# Editing an antibody Fv against a cyanovirin-N domain protein

The target is a cyanovirin-N domain-containing protein from the fungus Colletotrichum. Its site combines strands bearing aromatic and aliphatic side chains with neighboring loops and helices that carry several charges.

Target sequence: MKVSAVLALFATSAIATEFGKTCRDEHIDANTDVLTAKCDTGDGKGTLLDTSLNLNDCFGFQNNQIQYANQGHFGDVCKDCFSYRLPDPIYEIFGVFRVWMNCTCNGSPTESAINLDKTPISNKFGTLSCARG

Starting antibody Fv: VH: QVQLVQSGAEVKKPGASVKVSCKASGYTITHDAMNWVRQAPGQGLEWMGWIVTFINLINYAQKVQGRVTMTADTSTSTAYMDLRSLRSDDTAVYYCARIDLREKDNAMKVWGQGTTVTVSS VL: DIVMTQTPLSLSVTPGQPASISCKSSQSVLDNSSNDLLYWYLQKPGQPPQLLIYKASNLHSGVPDRFSGSGSGTDFTLKISRVEAEDVGIYYCMQTLGPYPTFGQGTKVEIK

Predicted starting complex, target first:
């Protein structure tokens, strides 16, 4: 594990919660912008809980990009959102995949994207939350 | 019907460049990872790279790093692979192959018909 | 790079008989969602590759159920329960766990 490299890259910013490491089967409902997943409770037994998070509580759309904003209601202008996973370039060949979201915002011909594992979204004992702190 | 239609065969001399196009029909390339795979005569499949345009994430196989550029034009639904400084061992059939990121299976389900590139002096 | 090794490299099969192809990876292809990112493709003569199996054991839509995939981690198998004339071609395994995909060498299947 390259903990020192991660800390060096983000020494001046919040460490991403990386909920994708402890959750699986994530899905975003394009009609409601609700993220669902199965998340590890941290009990050491591999117990997974079904959990959901309304992403409109987590993001707004500002400066032509999706950004963290408490009660930001990004879904007012962003449509057709979906999640997917891509390799993390820091952990190449070790099977580390990050959860991303794309949406079509303001009718743009190009999709807006955000790495959800680098946002305040976190797995708190099996429950997804994007509350600060 | 989703299809990938590639540009026609090319004959090139060593040191030249080739640009292969891959046009999507039946959909718009807005949520894809477009892969390029080549096959030398009588040989197996070799992955060359992929492009995901919205995060500017482009991965090239080490063997072609520095000689290849992959681009996409969403307004024409066309992906491109430009291979420079051609050598005789670049002679191959070049395929584009679509991964639809929404499907989450990482499968290359739609392939272009292939473009034969021949490099000879 | 994750190296994918297929055995055998060539198969000659009597029609109606089973066939089996092994694919071994140099390291596990299991992702953090417990999926084996292992795929099987068939390339029929004169055609581009076509998907048969995704994530080790899932049959792609439209593929006959005489094809099946099994295995986990580093050891995988493609089975054809009864080989037919249309199954002739080169079979490739592929992984997508690493930073970029890699293919096995291919297994040529032909009818004797």
């Amino acid at each position: 594990m390259k903990v020192s490299a991660v800390l060096a890259l983000f020494a001046t910013s919040a460490i991403a919660t990386e909920f994708g490491k402890t959750c699986r089967d994530e899905h975003i409902d394009a009609n409601t912008d609700v993220l669902t997943a199965k998340c590890d409770t941290g009990d050491g037994k591999g117990t997974l809980l079904d959990t959901s998070l309304n992403l409109n509580d987590c993001f707004g759309f500002q400066n032509n990009q999706i950004q963290y904003a408490n009660q930001g209601h990004f879904g007012d202008v962003c449509k057709d959102c979906f999640s997917y996973r891509l390799p993390d370039p820091i952990y190449e060949i070790f099977g580390v995949f990050r959860v991303w979201m794309n949406c079509t915002c303001n009718g743009s011909p190009t999709e807006s994207a955000i790495n959800l594992d680098k946002t305040p979204i976190s797995n708190k004992f099996g429950t997804l939350s994007c509350a600060r702190g | 019907q989703v299809q990938l239609v590639q540009s026609g065969a090319e004959v090139k001399k060593p040191g030249a460049s080739v640009k292969v196009s891959c046009k999507a029909s039946g959909y718009t390339i807005t949520h894809d990872a477009m892969n390029w795979v080549r096959q030398a005569p009588g040989q197996g499949l070799e992955w060359m790279g992929w492009i995901v345009t919205f995060i500017n994430l482009i991965n090239y196989a080490q063997k072609v790093q520095g000689r290849v550029t992959m681009t996409a034009d969403t307004s024409t639904s066309t992906a491109y692979m430009d291979l420079r400084s051609l050598r005789s061992d670049d002679t191959a059939v070049y395929y584009c192959a679509r991964i639809d990121l929404r499907e989450k299976d990482n499968a290359m389900k739609v392939w272009g018909q292939g473009t034969t590139v021949t490099v000879s002096s | 790079d994750i190296v994918m090794t297929q055995t055998p490299l060539s198969l000659s099969v009597t029609p109606g008989q089973p066939a089996s192809i092994s694919c071994k990876s140099s390291q596990s292809v299991l992702d953090n969602s417990s999926n084996d990112l292992l795929y099987w493709y068939l390339q029929k003569p004169g055609q581009p590759p076509q998907l048969l199996i995704y994530k080790a054991s899932n049959l792609h839509s439209g593929v006959p159920d005489r094809f099946s995939g099994s295995g986990s981690g580093t050891d995988f198998t493609l089975k054809i329960s009864r080989v037919e004339a249309e199954d002739v071609g080169i079979y490739y395994c592929m992984q997508t766990l690493g930073p970029y995909p890699t293919f096995g060498q291919g297994t040529k299947v032909e009818i004797k």

H: and L: mark the binder's heavy and light chains, and target residues have no prefix. Numbering runs sequentially along each chain rather than by an antibody scheme. Every structure and outcome here is computed, and nothing is measured in a lab.

At the start, the heavy chain covers target F82, Y84, L86, P87 and W100, while the light chain reaches G20, G95 and F97. Each step modifies the running best, initially this design, and its edits carry forward only if predicted affinity increases.

## Step 1

What does H:F54L/H:I55W/H:L101W/L:P99R do?

Result: Predicted affinity decreases sharply. Beforehand, H:F54 rests on Y84 and N102, H:I55 on W100, and H:L101 on Y84 and L86. The variant cannot be placed reliably, so its contacts are unknown, though two new tryptophans may crowd this hydrophobic patch.

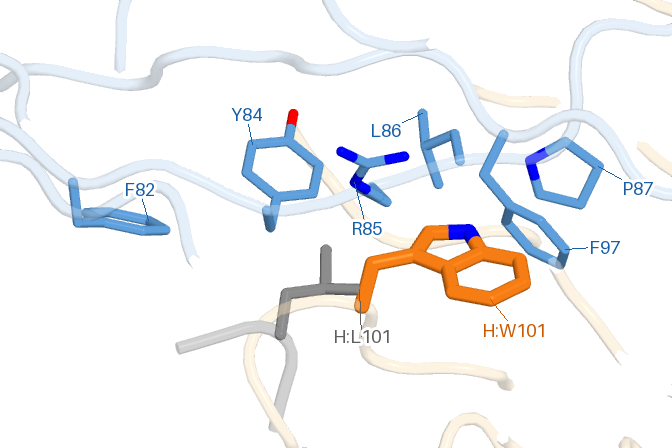
H:L101W is shown with the old side chain gray, the new one orange, and target residues including Y84 and L86 blue. The close-ups each come from a single predicted structure, whose polar contacts are dashed; the text goes by what most predictions agree on, which may be fewer bonds.

## Step 2

How does H:F54M/L:L97R fare?

Result: Computed binding stays about level. H:M54 keeps the contact with N102 but trades Y84 for E111 and S112. L:R97 lies against G95, as leucine does, and adds a hydrogen bond to the F94 backbone, with no net benefit from the pair.

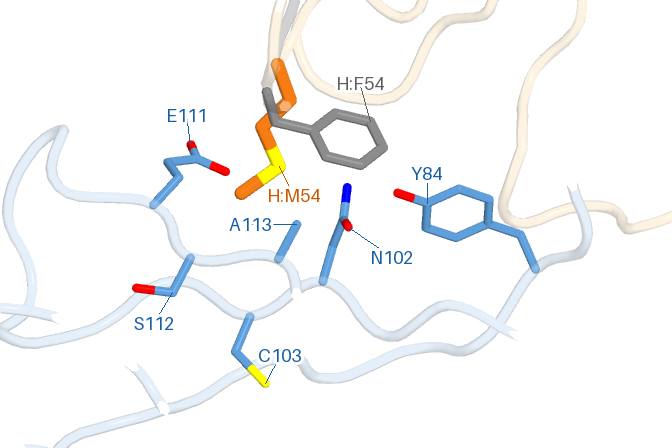
H:F54M appears beside target Y84, N102, E111 and S112.

## Step 3

What follows from H:R102Y/L:N32F/L:S33T?

Result: Computed binding goes down. In the running best, H:R102 leans on F82, L:N32 hydrogen-bonds to the G20 backbone, and L:S33 grazes R24 and R85. The new pose is uncertain, but a phenylalanine side chain cannot hydrogen-bond as asparagine does, which may contribute.

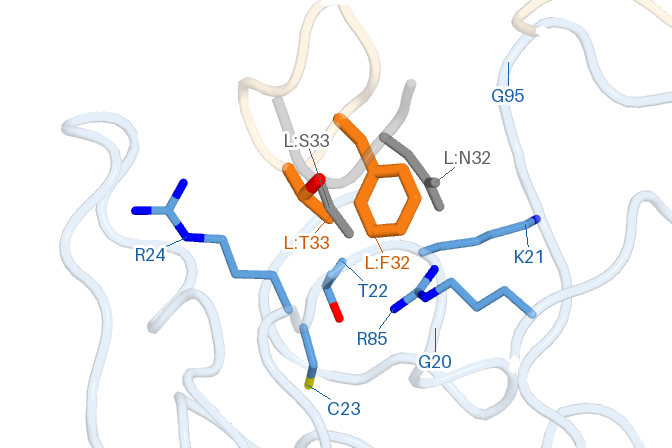
L:N32F/L:S33T is drawn with target G20, K21, R24 and R85.

## Step 4

What happens with H:L101V/H:K104S/L:P99N?

Result: Predicted affinity decreases greatly. No dependable pose emerges. Shorter side chains plausibly put two sets of contacts out of reach: those of H:L101 with Y84 and L86, and the hydrogen bonds from H:K104 to S83 and the E26 backbone.

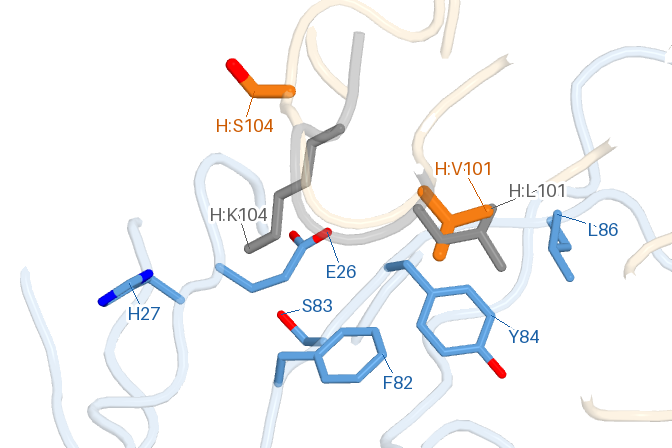
Target E26, S83, Y84 and L86 accompany H:L101V/H:K104S.

## Step 5

What is the effect of H:R102I/L:P99Y?

Result: Predicted affinity is essentially unchanged. H:I102 takes over arginine's contact with F82, suggesting that this contact needs no charge. L:Y99 spreads over P87, P89 and E92, whereas proline only brushes E92, and H:K104 gains a salt bridge to E26. The added contacts do not translate into a gain.

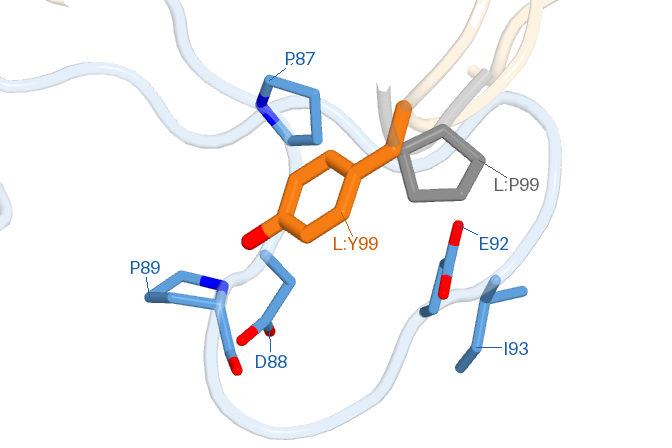
L:P99Y is shown near target P87, P89 and E92.

## Step 6

How does the design respond to H:K104H/L:D31A?

Result: Its computed binding goes down. H:H104 touches S83 but lacks lysine's hydrogen bonds to S83 and the E26 backbone, perhaps because histidine is shorter and stiffer. L:A31 also gives up aspartate's contact with F97, so either loss could be responsible.

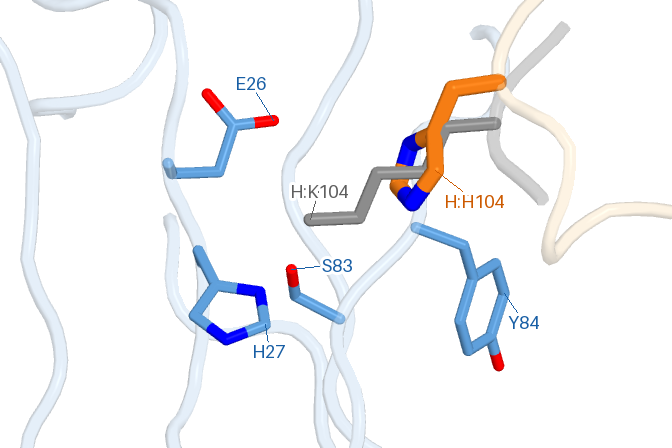
H:K104H appears with target E26, H27 and S83.

## Step 7

What does H:K104Y/L:G98V do?

Result: Predicted affinity decreases. The variant's placement is unreliable, but a rigid tyrosine may be unable to reproduce lysine's hydrogen bonds. L:G98 has no stable target contact to lose, although replacing glycine could strain its loop.

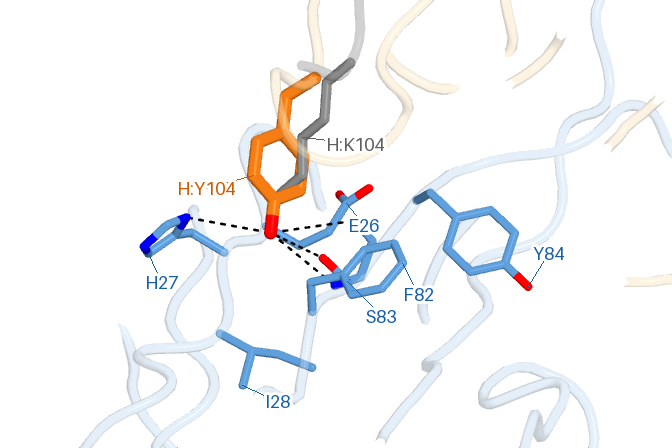
H:K104Y is drawn beside target E26, F82 and S83.

## Step 8

What comes of H:F54I/L:S33N/L:N35D?

Result: Computed binding goes up, and this becomes the running best. H:I54 meets E111, where phenylalanine lies on Y84 and N102. L:N33 replaces serine's glancing contacts with packing against R24 and a hydrogen bond to the D25 backbone, while L:D35 makes no lasting contact. The longer amide at L:N33 may suit this polar loop, but its share is not isolated.

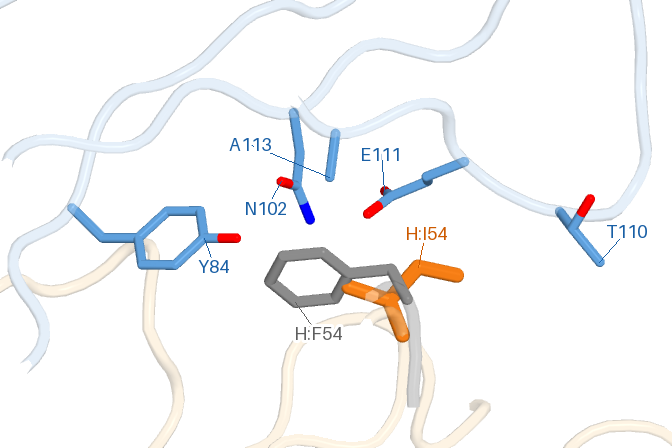
Target Y84, N102 and E111 are shown around H:F54I.

## Step 9

How does H:L57M/L:V29L/L:N32I/L:Y100R fare?

Result: Predicted affinity increases, and all these edits carry forward. L:R100 forms a salt bridge with E92, where tyrosine has no steady partner. H:M57 lies across L86, P87 and P89, whereas leucine only skims L86. L:I32 still touches the G20 region lightly, L:L29 stays off the target, and L:L37 loses F97. Charge pairing and fuller hydrophobic packing are plausible causes.

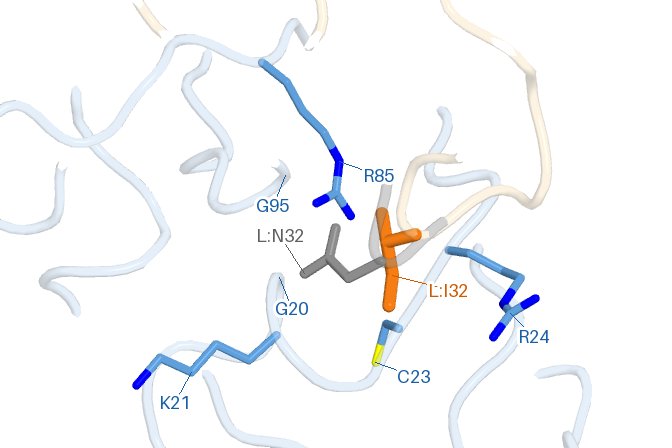
L:N32I appears with target G20, K21, R24 and R85.

## Step 10

What happens with H:H31L/L:I32D/L:P99F?

Result: Computed binding goes down. H:L31 keeps F82 and adds E111, L:F99 keeps E92 and adds P87 and P89, and L:D32 grazes the same residues as isoleucine. These contacts do not explain the decline.

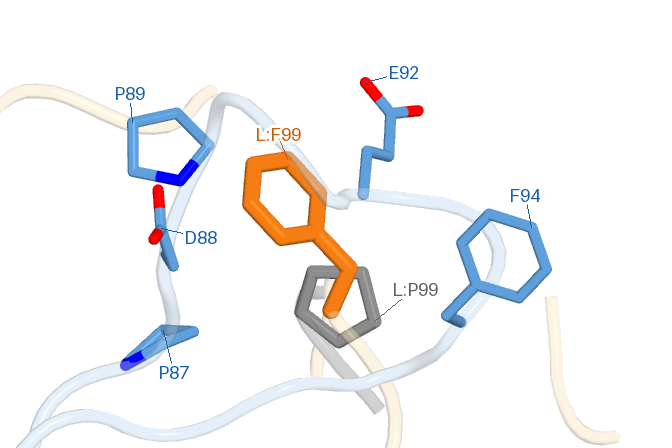
L:P99F is drawn near target P87, P89 and E92.

## Step 11

What follows from H:V52L/H:I55L/H:L101R/H:R102G?

Result: There is a large decrease in predicted affinity. The replaced residues sit against L86, W100, Y84 and F82, respectively, and the variant has no trustworthy pose. Putting a charge into this hydrophobic patch while removing the side chain on F82 may disrupt it.

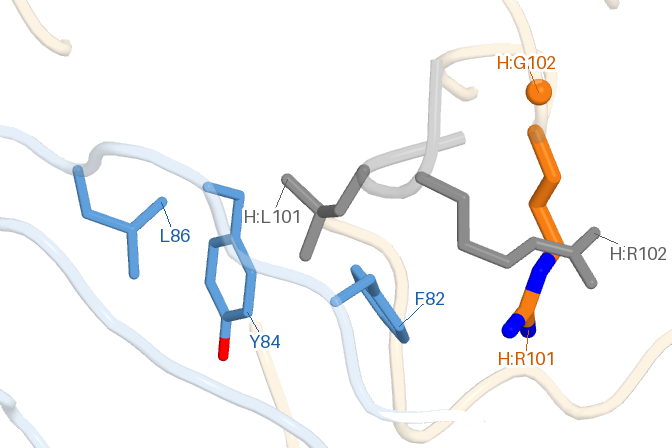
H:L101R/H:R102G is overlaid on the earlier design's pose, with target F82, Y84 and L86.

## Step 12

What is the effect of H:H31R/H:I54M/L:L59R?

Result: Computed binding holds roughly steady. H:R31 rests on F82 as histidine does. H:M54 retains E111 and S112 but leaves N102 and A113, which isoleucine reaches in the running best. L:R59 makes no stable contact, and H:R102 gains a hydrogen bond to the D80 backbone. Gains and losses may cancel.

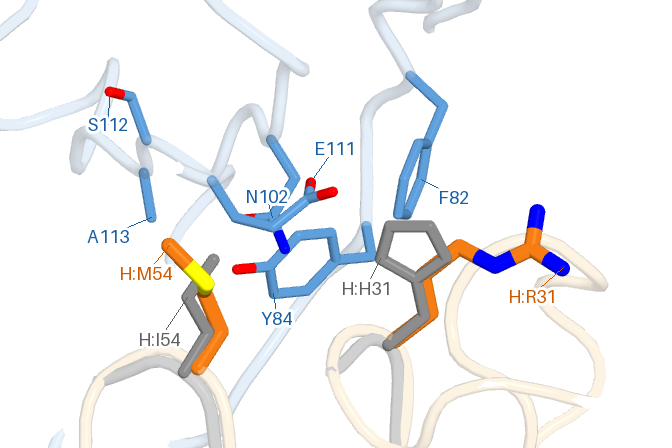
H:I54M/H:H31R appears beside target F82, N102, E111 and S112.

## Step 13

What does H:I54L/L:L97R do?

Result: Predicted affinity increases, so both edits join the running best. L:R97 exchanges a faint touch on F97 for a hydrogen bond to the G95 backbone. H:L54 keeps N102 and E111 while releasing S112 and A113, and H:H31 gains a hydrogen bond to N102. The new bonds may explain the gain, but L:L97R brings no net change alongside H:F54M in step 2, so context seems to matter.

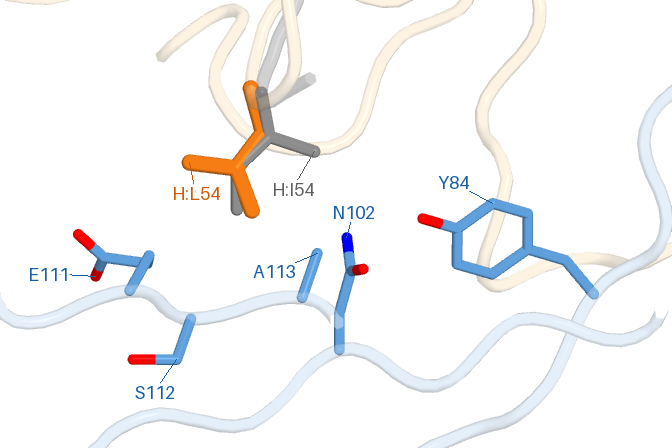
H:I54L is shown with target N102, E111, S112 and A113.

## Step 14

How does the design respond to H:H31F/H:L101T/L:S34Q?

Result: Computed binding goes down steeply. With no reliable pose, only the earlier contacts offer clues. Phenylalanine cannot supply the hydrogen bond from H:H31 to N102, and small, polar threonine probably covers Y84 less well than H:L101. L:S34 has only a marginal contact with R24 to lose.

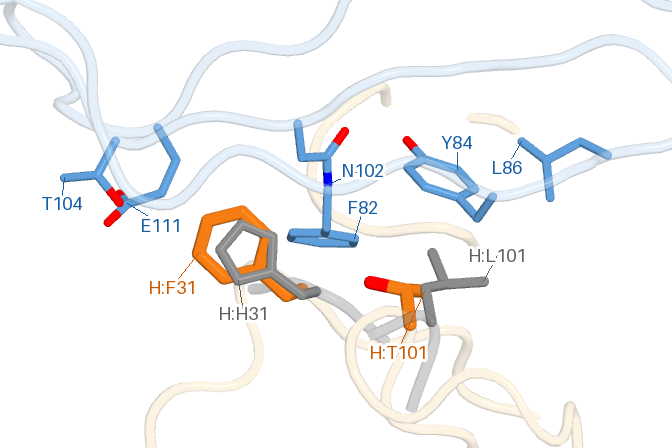
H:H31F/H:L101T is laid onto the earlier design's pose near target F82, Y84 and N102.

## Step 15

What comes of H:L54I/L:P99E?

Result: Predicted affinity decreases. L:E99 keeps proline's contacts with P87 and E92, but brings a negative charge close to E92, where repulsion is likely. H:I54 holds E111 and loses N102, and H:H31 loses its hydrogen bond to N102 too. Either edit could contribute.

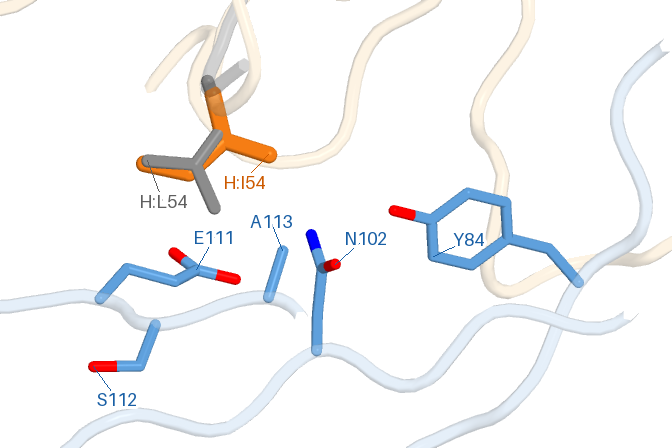
Target Y84, N102 and E111 accompany H:L54I.

## Step 16

How does H:M57R/L:I32T/L:R100Y fare?

Result: With these edits, computed binding goes down. H:R57 swaps packing on L86 for a hydrogen bond to the P87 backbone, and L:T32 swaps packing on K21 for a hydrogen bond to R85. L:Y100 forfeits the E92 salt bridge. The new bonds apparently do not repay these losses.

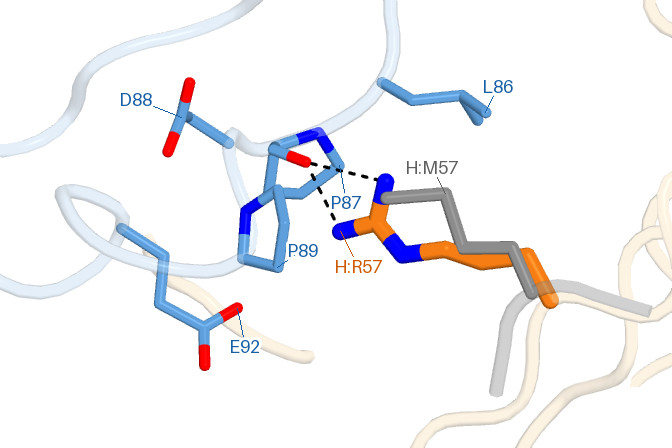
H:M57R is drawn with target L86, P87 and P89.

## Step 17

What happens with H:L54V/H:L101R/H:R102W/L:I32V?

Result: Predicted affinity decreases by a wide margin. In the running best, H:L54 meets N102 and E111, H:L101 meets Y84, H:R102 meets F82, and L:I32 meets K21. The variant's contacts are unresolved, but added charge and bulk may fit poorly over Y84 and F82.

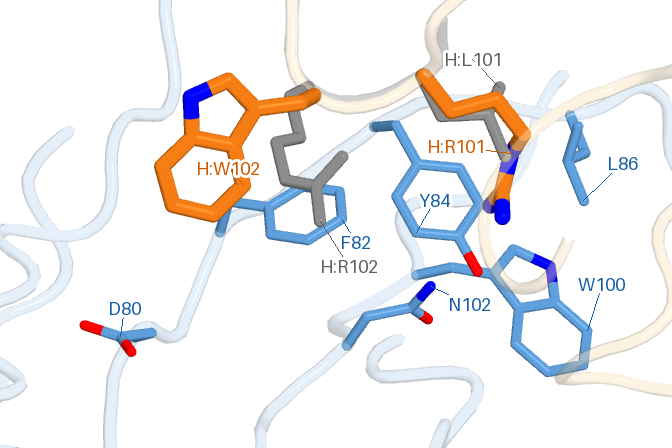
H:R102W/H:L101R is superimposed on the earlier design's pose beside target F82, Y84 and L86.

## What this target wants from a binder

The overall best is the design from step 13, with predicted affinity far above the start and a confidently modelled interface. It carries H:F54L/H:L57M/L:V29L/L:N32I/L:S33N/L:N35D/L:L97R/L:Y100R.

Final sequence: VH: QVQLVQSGAEVKKPGASVKVSCKASGYTITHDAMNWVRQAPGQGLEWMGWIVTLINMINYAQKVQGRVTMTADTSTSTAYMDLRSLRSDDTAVYYCARIDLREKDNAMKVWGQGTTVTVSS VL: DIVMTQTPLSLSVTPGQPASISCKSSQSLLDINSDDLLYWYLQKPGQPPQLLIYKASNLHSGVPDRFSGSGSGTDFTLKISRVEAEDVGIYYCMQTRGPRPTFGQGTKVEIK

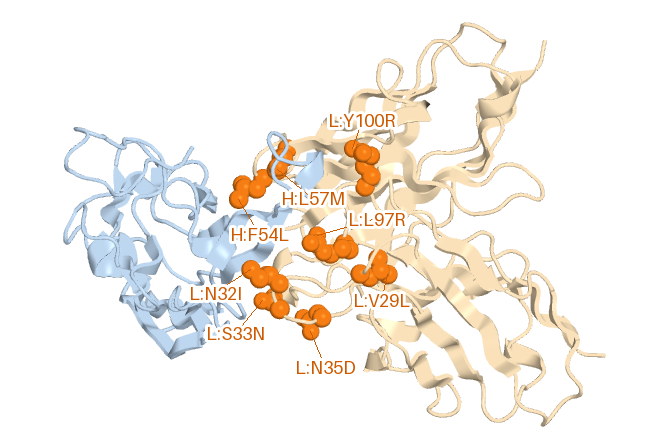
The final complex shows the target in pale blue, the binder in pale orange, and side chains that differ from the start as orange spheres.

The predictions favor a hydrophobic center, with H:L101 on Y84, H:I55 on W100, and H:W50, H:V52 and H:M57 around L86. Beside it, H:L54 offers a medium aliphatic side chain to N102 and E111, and H:R102 covers F82, a role isoleucine can apparently also fill.

Around that center, they favor hydrogen-bonding side chains with suitable reach: H:K104 for S83 and the E26 backbone, H:H31 for N102, L:N33 for the D25 backbone, and L:R97 for the G95 backbone. Near E92, they favor the positive charge of L:R100.

They disfavor replacing H:L101, which features in every large decrease, or H:K104, although neither is ever edited alone. Designs that place an acid at L:P99 or remove L:R100 also lose predicted affinity. Extra contact is not sufficient: aromatic replacements for L:P99 touch more of the target, yet neither design carrying one gains computed binding.